Biochemist: The target is glutathione peroxidase from Pseudoroseomonas: MSTDTPPDRLSSNPKSPHYDAAAIERGVGVRFKGVEKNNVDEYCVSEGWVRLTLGNSVDRKGNPMTMKLQGTVEPYFRDAG

The starting antibody Fv, numbered sequentially along each chain, is: VH: EVQLVESGGGLIQPGGSLRLSCAASGLTLSYFDMHWVRQAPGKGLEWVSVLLNDGITHYADSVKGRFTISRNNSKNTLYLQMNSLRAEDTAIYYCARSIIWPFDSWGQGTLVTVSS VL: DIQMTQSPSSVSASVGDRVTITCRASQGIGWRLAWYQQKPGKAPQLLIYAAEYLKSGVPPRFSGSGSGTDFTLTITSLQPEDFASYYCQQLVWGTPATFGGGTKVEIK

A model of the two together, with the target as the first chain:
């Protein structure tokens, strides 16, 4: 892939080893199974999944609930004007 | 460069209607979640509404049933249709873009005054 | 809805002072919190995202901390351009993006 492609795996959680502040600040869009998704908490292209945030629910650790879905993931940088 | 420019504010009597516009440049509106946020004179920020990139809308309880958020993709413009206006709707209205976290781009705001 | 309780509502401070502002969420939001600065007559501007990360170009005298329900914004050496209003905001997707009530930082 070209050098202007988002990382293979990216998390919005700053404590994750897959967090990348520079990529996030540029804005990363994600198409999942051909459809733009805005609730993506984390994705992985090579493993083919997205993790979506589920609104007001919290898990046992007090974090908002998420759901992992399998499928084709296409991230892109939104800063291309 | 991303720019958001609001317009359509003005003075209106209670019960009246206004439509606010937010013209965007440097971004394609349909790829982002777009928000309206208002600020009454001398007061704090109040979130009003969001239009998600997939077309789903959400509203603050204070405006549900009276306000409608929408967009025109060919004009790259976001709208807020405000009906049944009340004095407490008096505020500067900002449009803002969100990415996967906070609002990184804001317009300059347009003032709506609801007064007899 | 997730309520954001911000304190203090105002603070009088001098150039060079340390200023601390707090926000508390009514339920856990993890790291999903932003801080905004608003100067008089201007739109708000993003200052800190994900509770602790500075937006590009923000001076390092600003810092954010916290997770879960309790969050803090700190200015370690107040400068003349820092006299402004500050707002926290929770950013849990699928919820109303609610703001704290704001903190006005004024010249003593």
């Amino acid at each position: 892939m070209s050098t202007d492609t988002p990382p293979d795996r990216l998390s919005s959680n700053p404590k994750s080893p897959h967090y990348d502040a520079a990529a996030i600040e540029r804005g990363v869009g994600v198409r999942f199974k051909g459809v733009e998704k805005n609730n993506v908490d984390e994705y992985c292209v090579s493993e083919g999944w997205v993790r979506l945030t589920l609104g007001n629910s919290v898990d046992r650790k007090g974090n908002p609930m998420t759901m992992k879905l399998q499928g084709t993931v296409e991230p892109y940088f939104r800063d291309a004007g | 460069e991303v720019q958001l420019v609001e317009s359509g504010g003005g003075l209106i009597q209670p019960g009246g209607s206004l439509r606010l516009s937010c013209a965007a440049s440097g971004l394609t509106l349909s790829y982002f979640d777009m928000h309206w946020v208002r600020q009454a004179p001398g007061k704090g920020l109040e979130w009003v509404s969001v239009l998600l990139n997939d077309g789903i809308t959400h509203y603050a309880d204070s405006v549900k049933g009276r306000f409608t958020i929408s967009r025109n993709n060919s004009k790259n413009t976001l709208y807020l249709q405000m009906n049944s206006l009340r004095a407490e709707d008096t505020a500067i209205y900002y449009c803002a873009r969100s990415i996967i976290w906070p609002f990184d781009s804001w317009g300059q705001g347009t003032l709506v005054t609801v007064s007899s | 809805d997730i309520q954001m309780t911000q304190s203090p509502s105002s603070v009088s401070a001098s150039v060079g002072d340390r200023v601390t502002i707090t926000c508390r969420a009514s339920q856990g939001i993890g790291w999903r919190l932003a801080w905004y600065q608003q100067k008089p007559g201007k739109a708000p501007q993003l200052l800190i995202y994900a509770a602790e990360y500075l937006k590009s170009g923000v001076p390092p005298r600003f810092s954010g901390s916290g997770s879960g329900t309790d969050f803090t914004l700190t200015i370690t050496s107040l400068q003349p351009e820092d006299f402004a209003s500050y707002y926290c905001q929770q950013l849990v997707w699928g919820t109303p993006a609610t703001f704290g009530g704001g903190t006005k930082v004024e010249i003593k």

Structural biologist: All structures and binding changes here are computed predictions, unconfirmed by measurement.

Biochemist: Would light-chain S to F at position 56, G to M at 94 and T to I at 95 hurt binding?

Structural biologist: Yes, they're predicted to hurt. Originally, the light-chain S56 backbone hydrogen-bonds to target E25, and light-chain T95 rests against target N56. This candidate can't be placed reliably, so the cause is unclear.

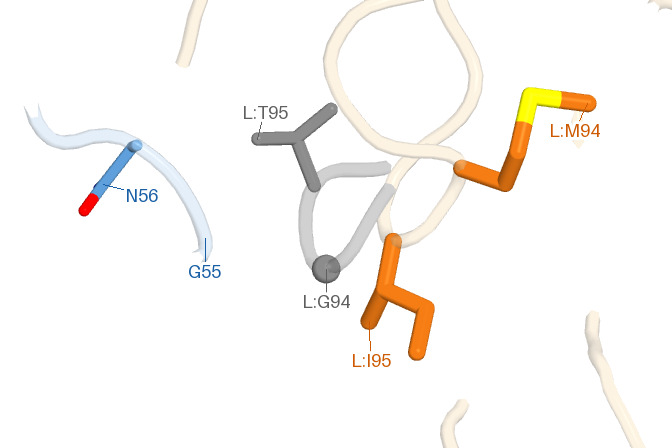
Light-chain T to I at 95 and G to M at 94, old side chains gray and new orange, with target G55 and N56 blue. Throughout, dashed lines are the polar contacts of just the one model drawn; the text counts only contacts that most of the models share.

Biochemist: Say whether heavy-chain Y to Q at position 31, with light-chain Y to S at 53 and S to G at 56, hurts or helps.

Structural biologist: It helps greatly in the prediction, making this the reference. Both heavy-chain 31 and light-chain 56 keep their backbone hydrogen bonds. Light-chain 53 trades ring packing and a bond to target P14 for a hydrogen bond to target Y19. Light-chain W31 and Y49 gain bonds to target S12 and E25, respectively. Smaller side chains may let neighbors settle closer.

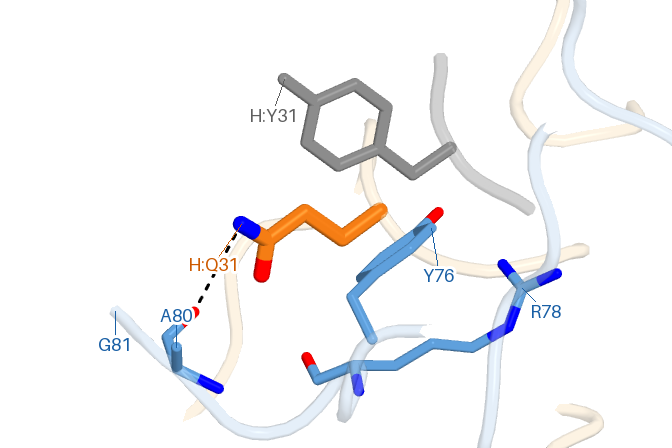
Heavy-chain Y to Q at 31, near target Y76 and R78.

Biochemist: With heavy-chain L to F at position 52, plus light-chain G to S at 56 and W to Y at 93, is binding less or more avid?

Structural biologist: More avid, as modelled, so all three carry forward. Heavy-chain F52 lies against target N38, and the restored light-chain serine adds a hydrogen bond to target E25. Heavy-chain D33 gains a salt bridge to target R78. These gains may outweigh the bonds to target N38 lost by light-chain 93 and heavy-chain N53.

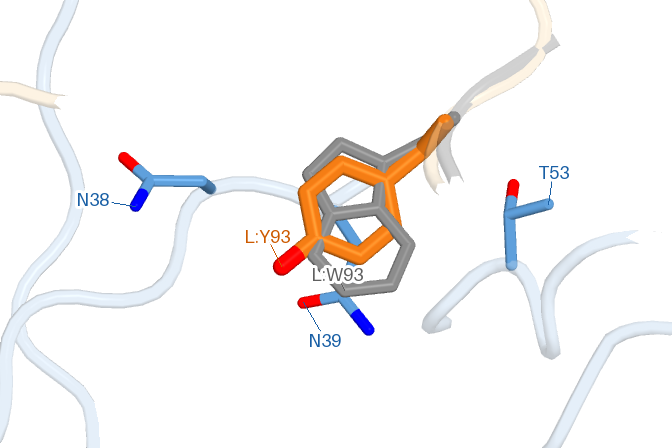
Light-chain W to Y at 93, beside target N38, N39 and T53.

Biochemist: Would light-chain Y to L at position 49, E to Q at 52 and Y to A at 93 hurt?

Structural biologist: Yes, binding should weaken. Leucine loses tyrosine's hydrogen bonds to target A21 and E25, neutral glutamine loses the salt bridge to target K15, and alanine no longer reaches target N38.

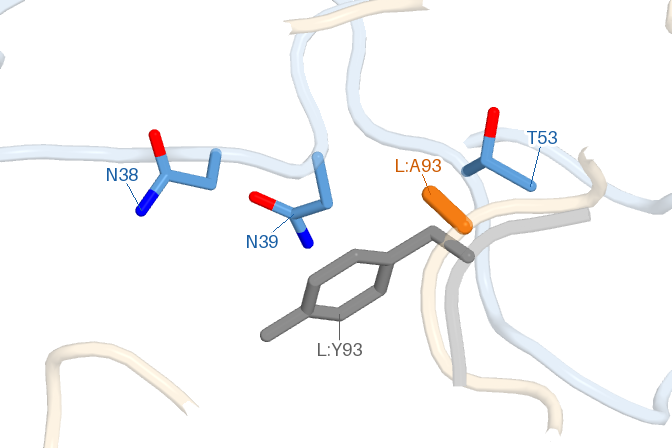
Light-chain Y to A at 93, with target N38, N39 and T53.

Biochemist: Does heavy-chain D to E at position 54, with light-chain G to P at 30 and V to I at 92, hurt or help?

Structural biologist: It's predicted to hurt badly. Proline gains packing against target N63 and P64, but light-chain 92 and R32 lose theirs against that P64. Glutamate keeps the bond to target N38 while leaving target E36. Salt bridges to target R78 and K15 also disappear, suggesting a wider shift.

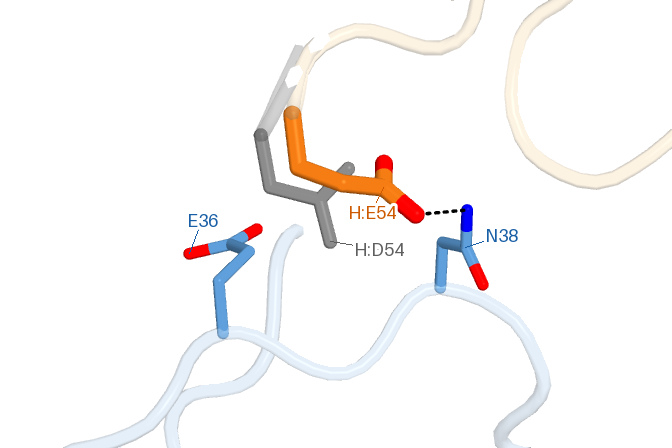
Heavy-chain D to E at 54, beside target E36 and N38.

Biochemist: Is binding less or more avid with light-chain G to F at position 28, I to W at 29 and W to S at 31?

Structural biologist: Far less avid, by prediction. The reference's light-chain W31 covers target S12, N13 and P14, which little serine probably cannot do. No dependable arrangement emerges to check that.

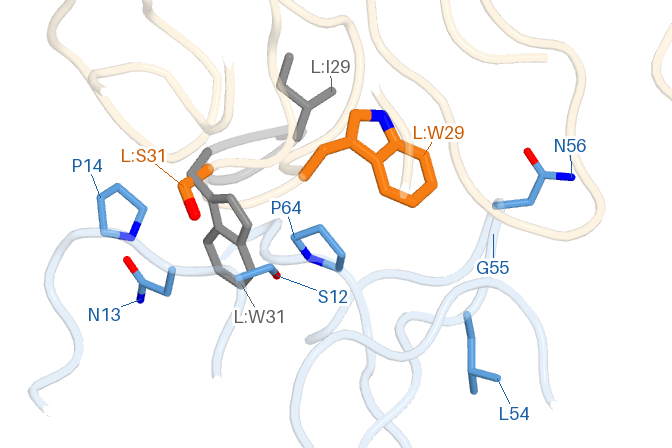
Light-chain W to S at 31 and I to W at 29, with target S12, N13, P14 and P64.

Biochemist: Would heavy-chain N to R at position 53 and D to I at 54, with light-chain Y to S at 49, hurt?

Structural biologist: Yes, they're expected to. Arginine gains a salt bridge to target E36 but approaches the likewise positive target R78, whose bridge to heavy-chain D33 vanishes. Isoleucine cannot keep the hydrogen bond to target N38, and serine gives up the target helix at A21, I24 and E25.

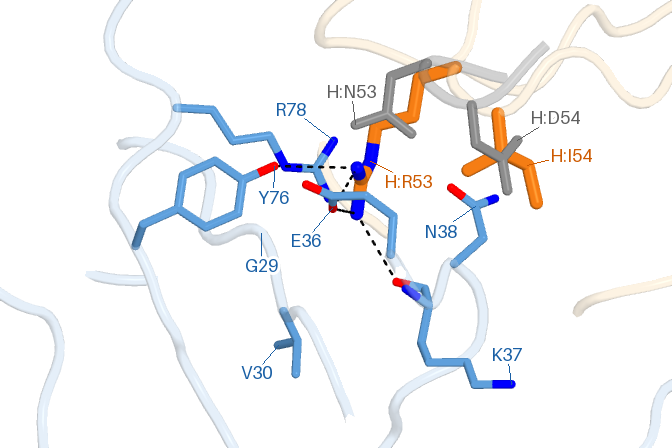
Heavy-chain N to R at 53 and D to I at 54, among target E36, N38 and R78.

Biochemist: Say whether light-chain I to V at position 29, W to L at 31 and V to H at 92 hurt or help.

Structural biologist: They're predicted to hurt severely. They replace the tryptophan against target P14 and the valine against target P64. Lost packing is plausible, but the new contacts are too uncertain to tell.

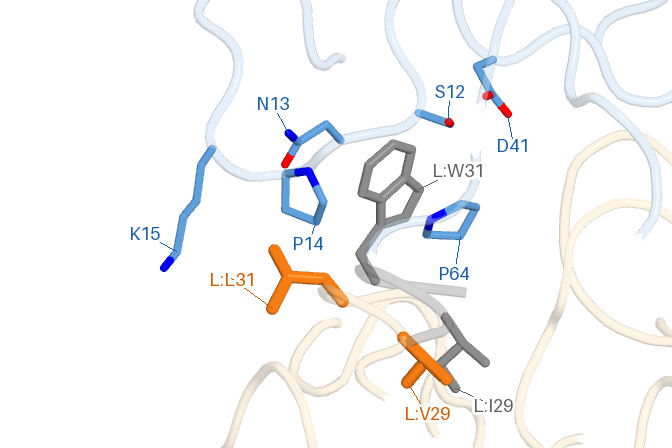
Light-chain W to L at 31 and I to V at 29, with target S12, P14 and P64.

Biochemist: Does heavy-chain Q to D at position 31, with light-chain E to M at 52 and K to R at 55, make binding less or more avid?

Structural biologist: Less avid, as computed. Methionine touches target K15 but cannot pair with its charge. Aspartate loses the backbone bond to target R78, while arginine, like lysine, only grazes target E25. Light-chain Y49 also loses some helix contacts.

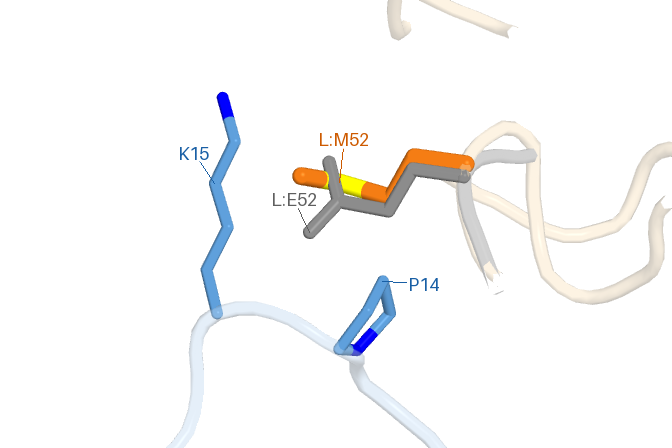
Light-chain E to M at 52, beside target P14 and K15.

Biochemist: Would light-chain W to Y at position 31 hurt on its own?

Structural biologist: Yes, it's predicted to hurt. Tyrosine still covers target S12 through P14 and hydrogen-bonds to target S12 and D41. But the bond to the S12 backbone goes, as does heavy-chain D54's bond to target N38. Tryptophan's broader ring and its NH probably suit this loop better.

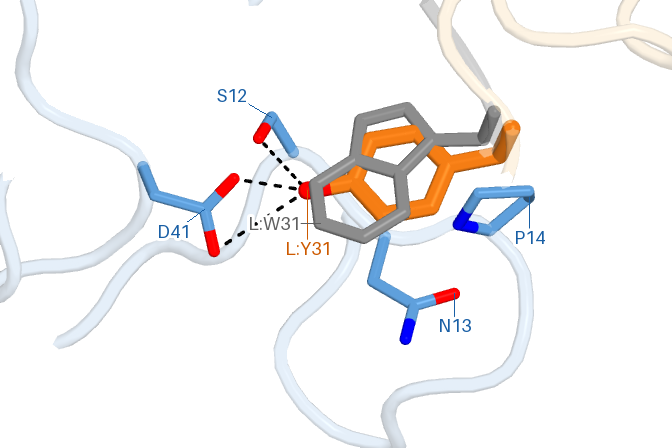
Light-chain W to Y at 31, against target S12, N13, P14 and D41.

Biochemist: Do light-chain I to V at position 29, S to K at 56 and Y to I at 93 hurt or help?

Structural biologist: They hurt greatly in the prediction, despite new heavy-chain contacts with target A80. Valine remains peripheral, and the new isoleucine still meets target N38 and N39. Lysine loses serine's hydrogen bonds to target E25 without forming a salt bridge, which may contribute.

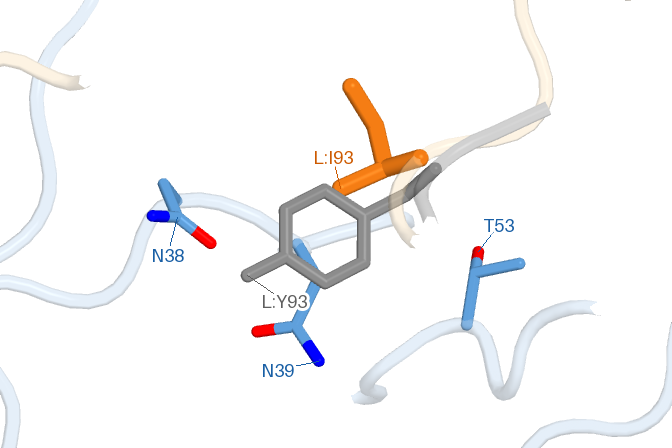
Light-chain Y to I at 93, near target N38, N39 and T53.

Biochemist: Is the candidate with heavy-chain Q to N at position 31 less or more avid?

Structural biologist: About equally avid, by prediction, so the reference stands. The backbone bond to target R78 fades, perhaps offset by a new hydrogen bond between heavy-chain N53 and target Y76.

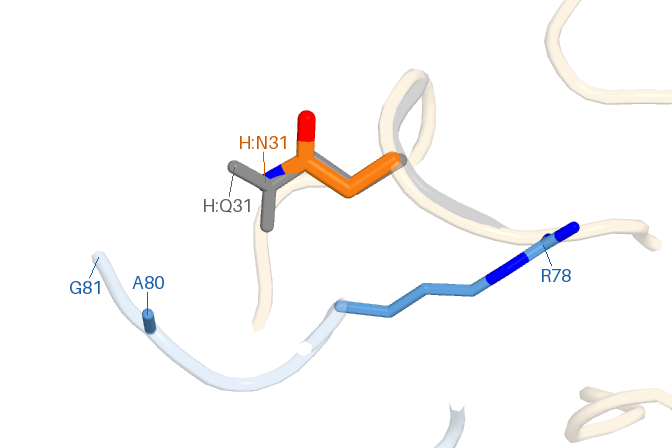
Heavy-chain Q to N at 31, with target R78, A80 and G81.

Biochemist: Would light-chain G to I at position 28 hurt?

Structural biologist: No, it's predicted to help, and it joins the reference. Glycine makes a backbone hydrogen bond with target G62, whereas isoleucine nestles against target G62 and N63. Covering that loop with a branched nonpolar side chain seems worth more than the bond.

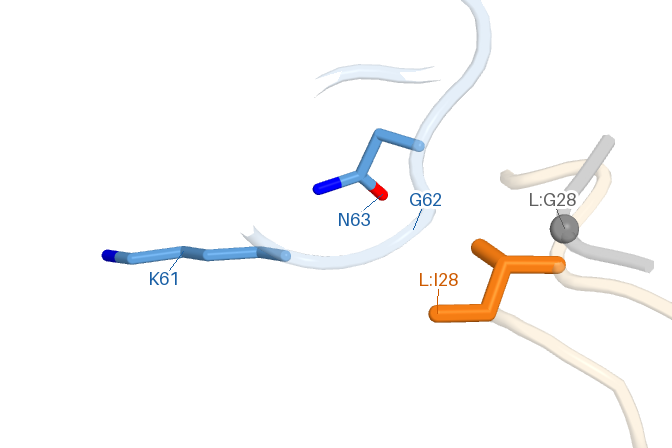
Light-chain G to I at 28, beside target K61, G62 and N63.

Biochemist: Say whether heavy-chain Q to N at position 31, with light-chain I to G at 28 and W to Y at 31, hurts or helps.

Structural biologist: It hurts, as modelled. Asparagine keeps the backbone bond to target R78 this time. Glycine regains its bond to target G62 but surrenders the packing, and tyrosine again loses the bond to the target S12 backbone. Both losses agree with the single edits.

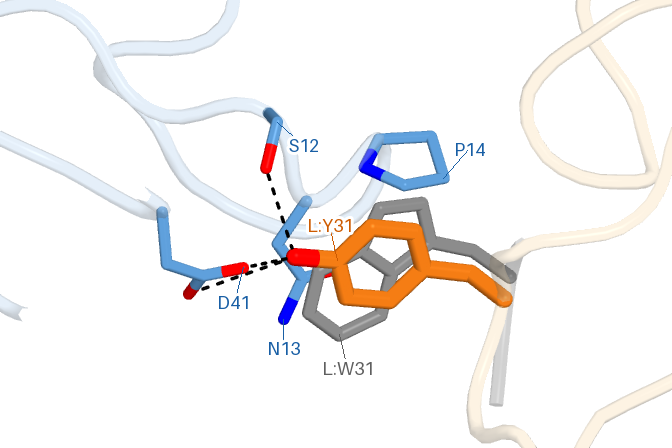
Light-chain W to Y at 31, with target S12, N13, P14 and D41.

Biochemist: With light-chain Y to W at position 49, E to D at 52 and Y to F at 93, is binding less or more avid?

Structural biologist: Far less avid, the prediction says. These conservative-looking edits remove a hydroxyl near target E25, shorten the acid reaching target K15, and alter the ring against target N38. Without a trustworthy placement, I can't say which matters.

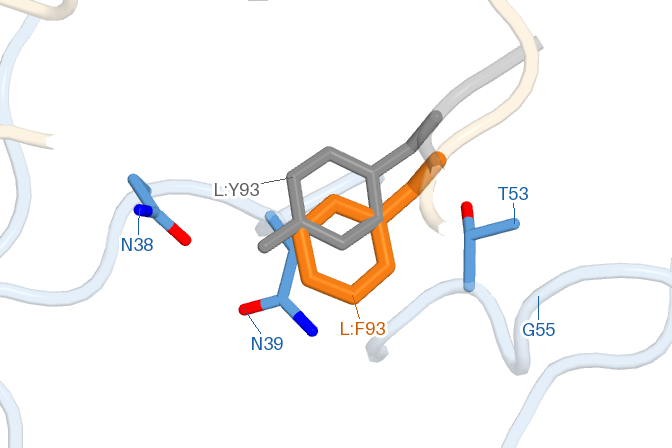
Light-chain Y to F at 93, near target N38, N39 and T53.

Biochemist: Would light-chain W to Y at position 31, E to S at 52 and G to N at 94 hurt?

Structural biologist: Yes, a large loss is predicted. Tyrosine bonds to target D41 instead of the target S12 backbone, serine abandons target P14 and K15, and asparagine merely brushes target N38 and N39. Light-chain I28 also slips off target N63.

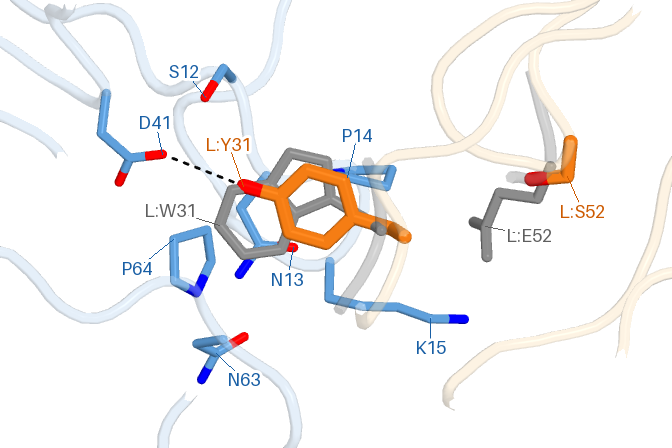
Light-chain W to Y at 31 and E to S at 52, with target S12, P14, K15 and D41.

Biochemist: Which candidate comes out best overall?

Structural biologist: The one carrying heavy-chain Q31 and F52 with light-chain I28, S53 and Y93. Its interface is confidently modelled, and its predicted binding is far better than the starting design's.

Its sequence is: VH: EVQLVESGGGLIQPGGSLRLSCAASGLTLSQFDMHWVRQAPGKGLEWVSVLFNDGITHYADSVKGRFTISRNNSKNTLYLQMNSLRAEDTAIYYCARSIIWPFDSWGQGTLVTVSS VL: DIQMTQSPSSVSASVGDRVTITCRASQIIGWRLAWYQQKPGKAPQLLIYAAESLKSGVPPRFSGSGSGTDFTLTITSLQPEDFASYYCQQLVYGTPATFGGGTKVEIK

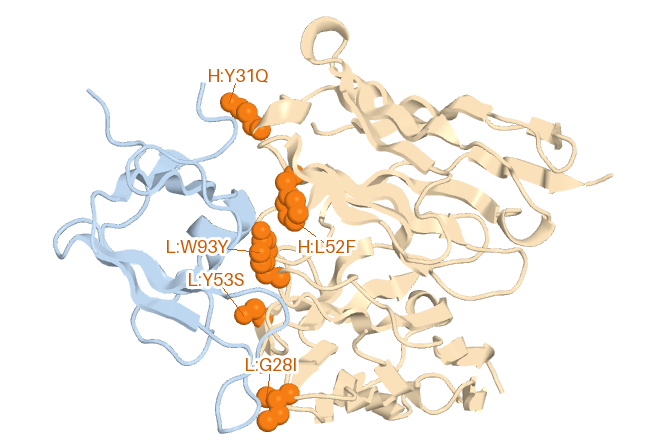
The final complex, target pale blue and binder pale orange, with side chains differing from the start as orange spheres.

Biochemist: What does this target want from a binder?

Structural biologist: The predictions favor light-chain tryptophan at 31 over the target's S12 to P14 loop, and light-chain isoleucine at 28 against target G62 and N63. Single edits support both.

The rest is inferred from contacts and combined edits. On the light chain, the predictions favor tyrosine at 49 and serine at 56 for bonding to target E25, a small hydroxyl at 53 for target Y19, valine at 92 for target P64, and tyrosine at 93 for target N38 and N39. On the heavy chain, they favor aromatic F52 and short, polar N53 and D54 around target E36 and N38. Heavy-chain 31 works through its backbone and accepts either glutamine or asparagine.

They also favor matched charges: light-chain E52 with target K15, light-chain R32 with target D41, and heavy-chain D33 with target R78. They disfavor shrinking light-chain W31, replacing light-chain Y49 or E52, putting bulk at light-chain 56, and bringing positive charge near target R78.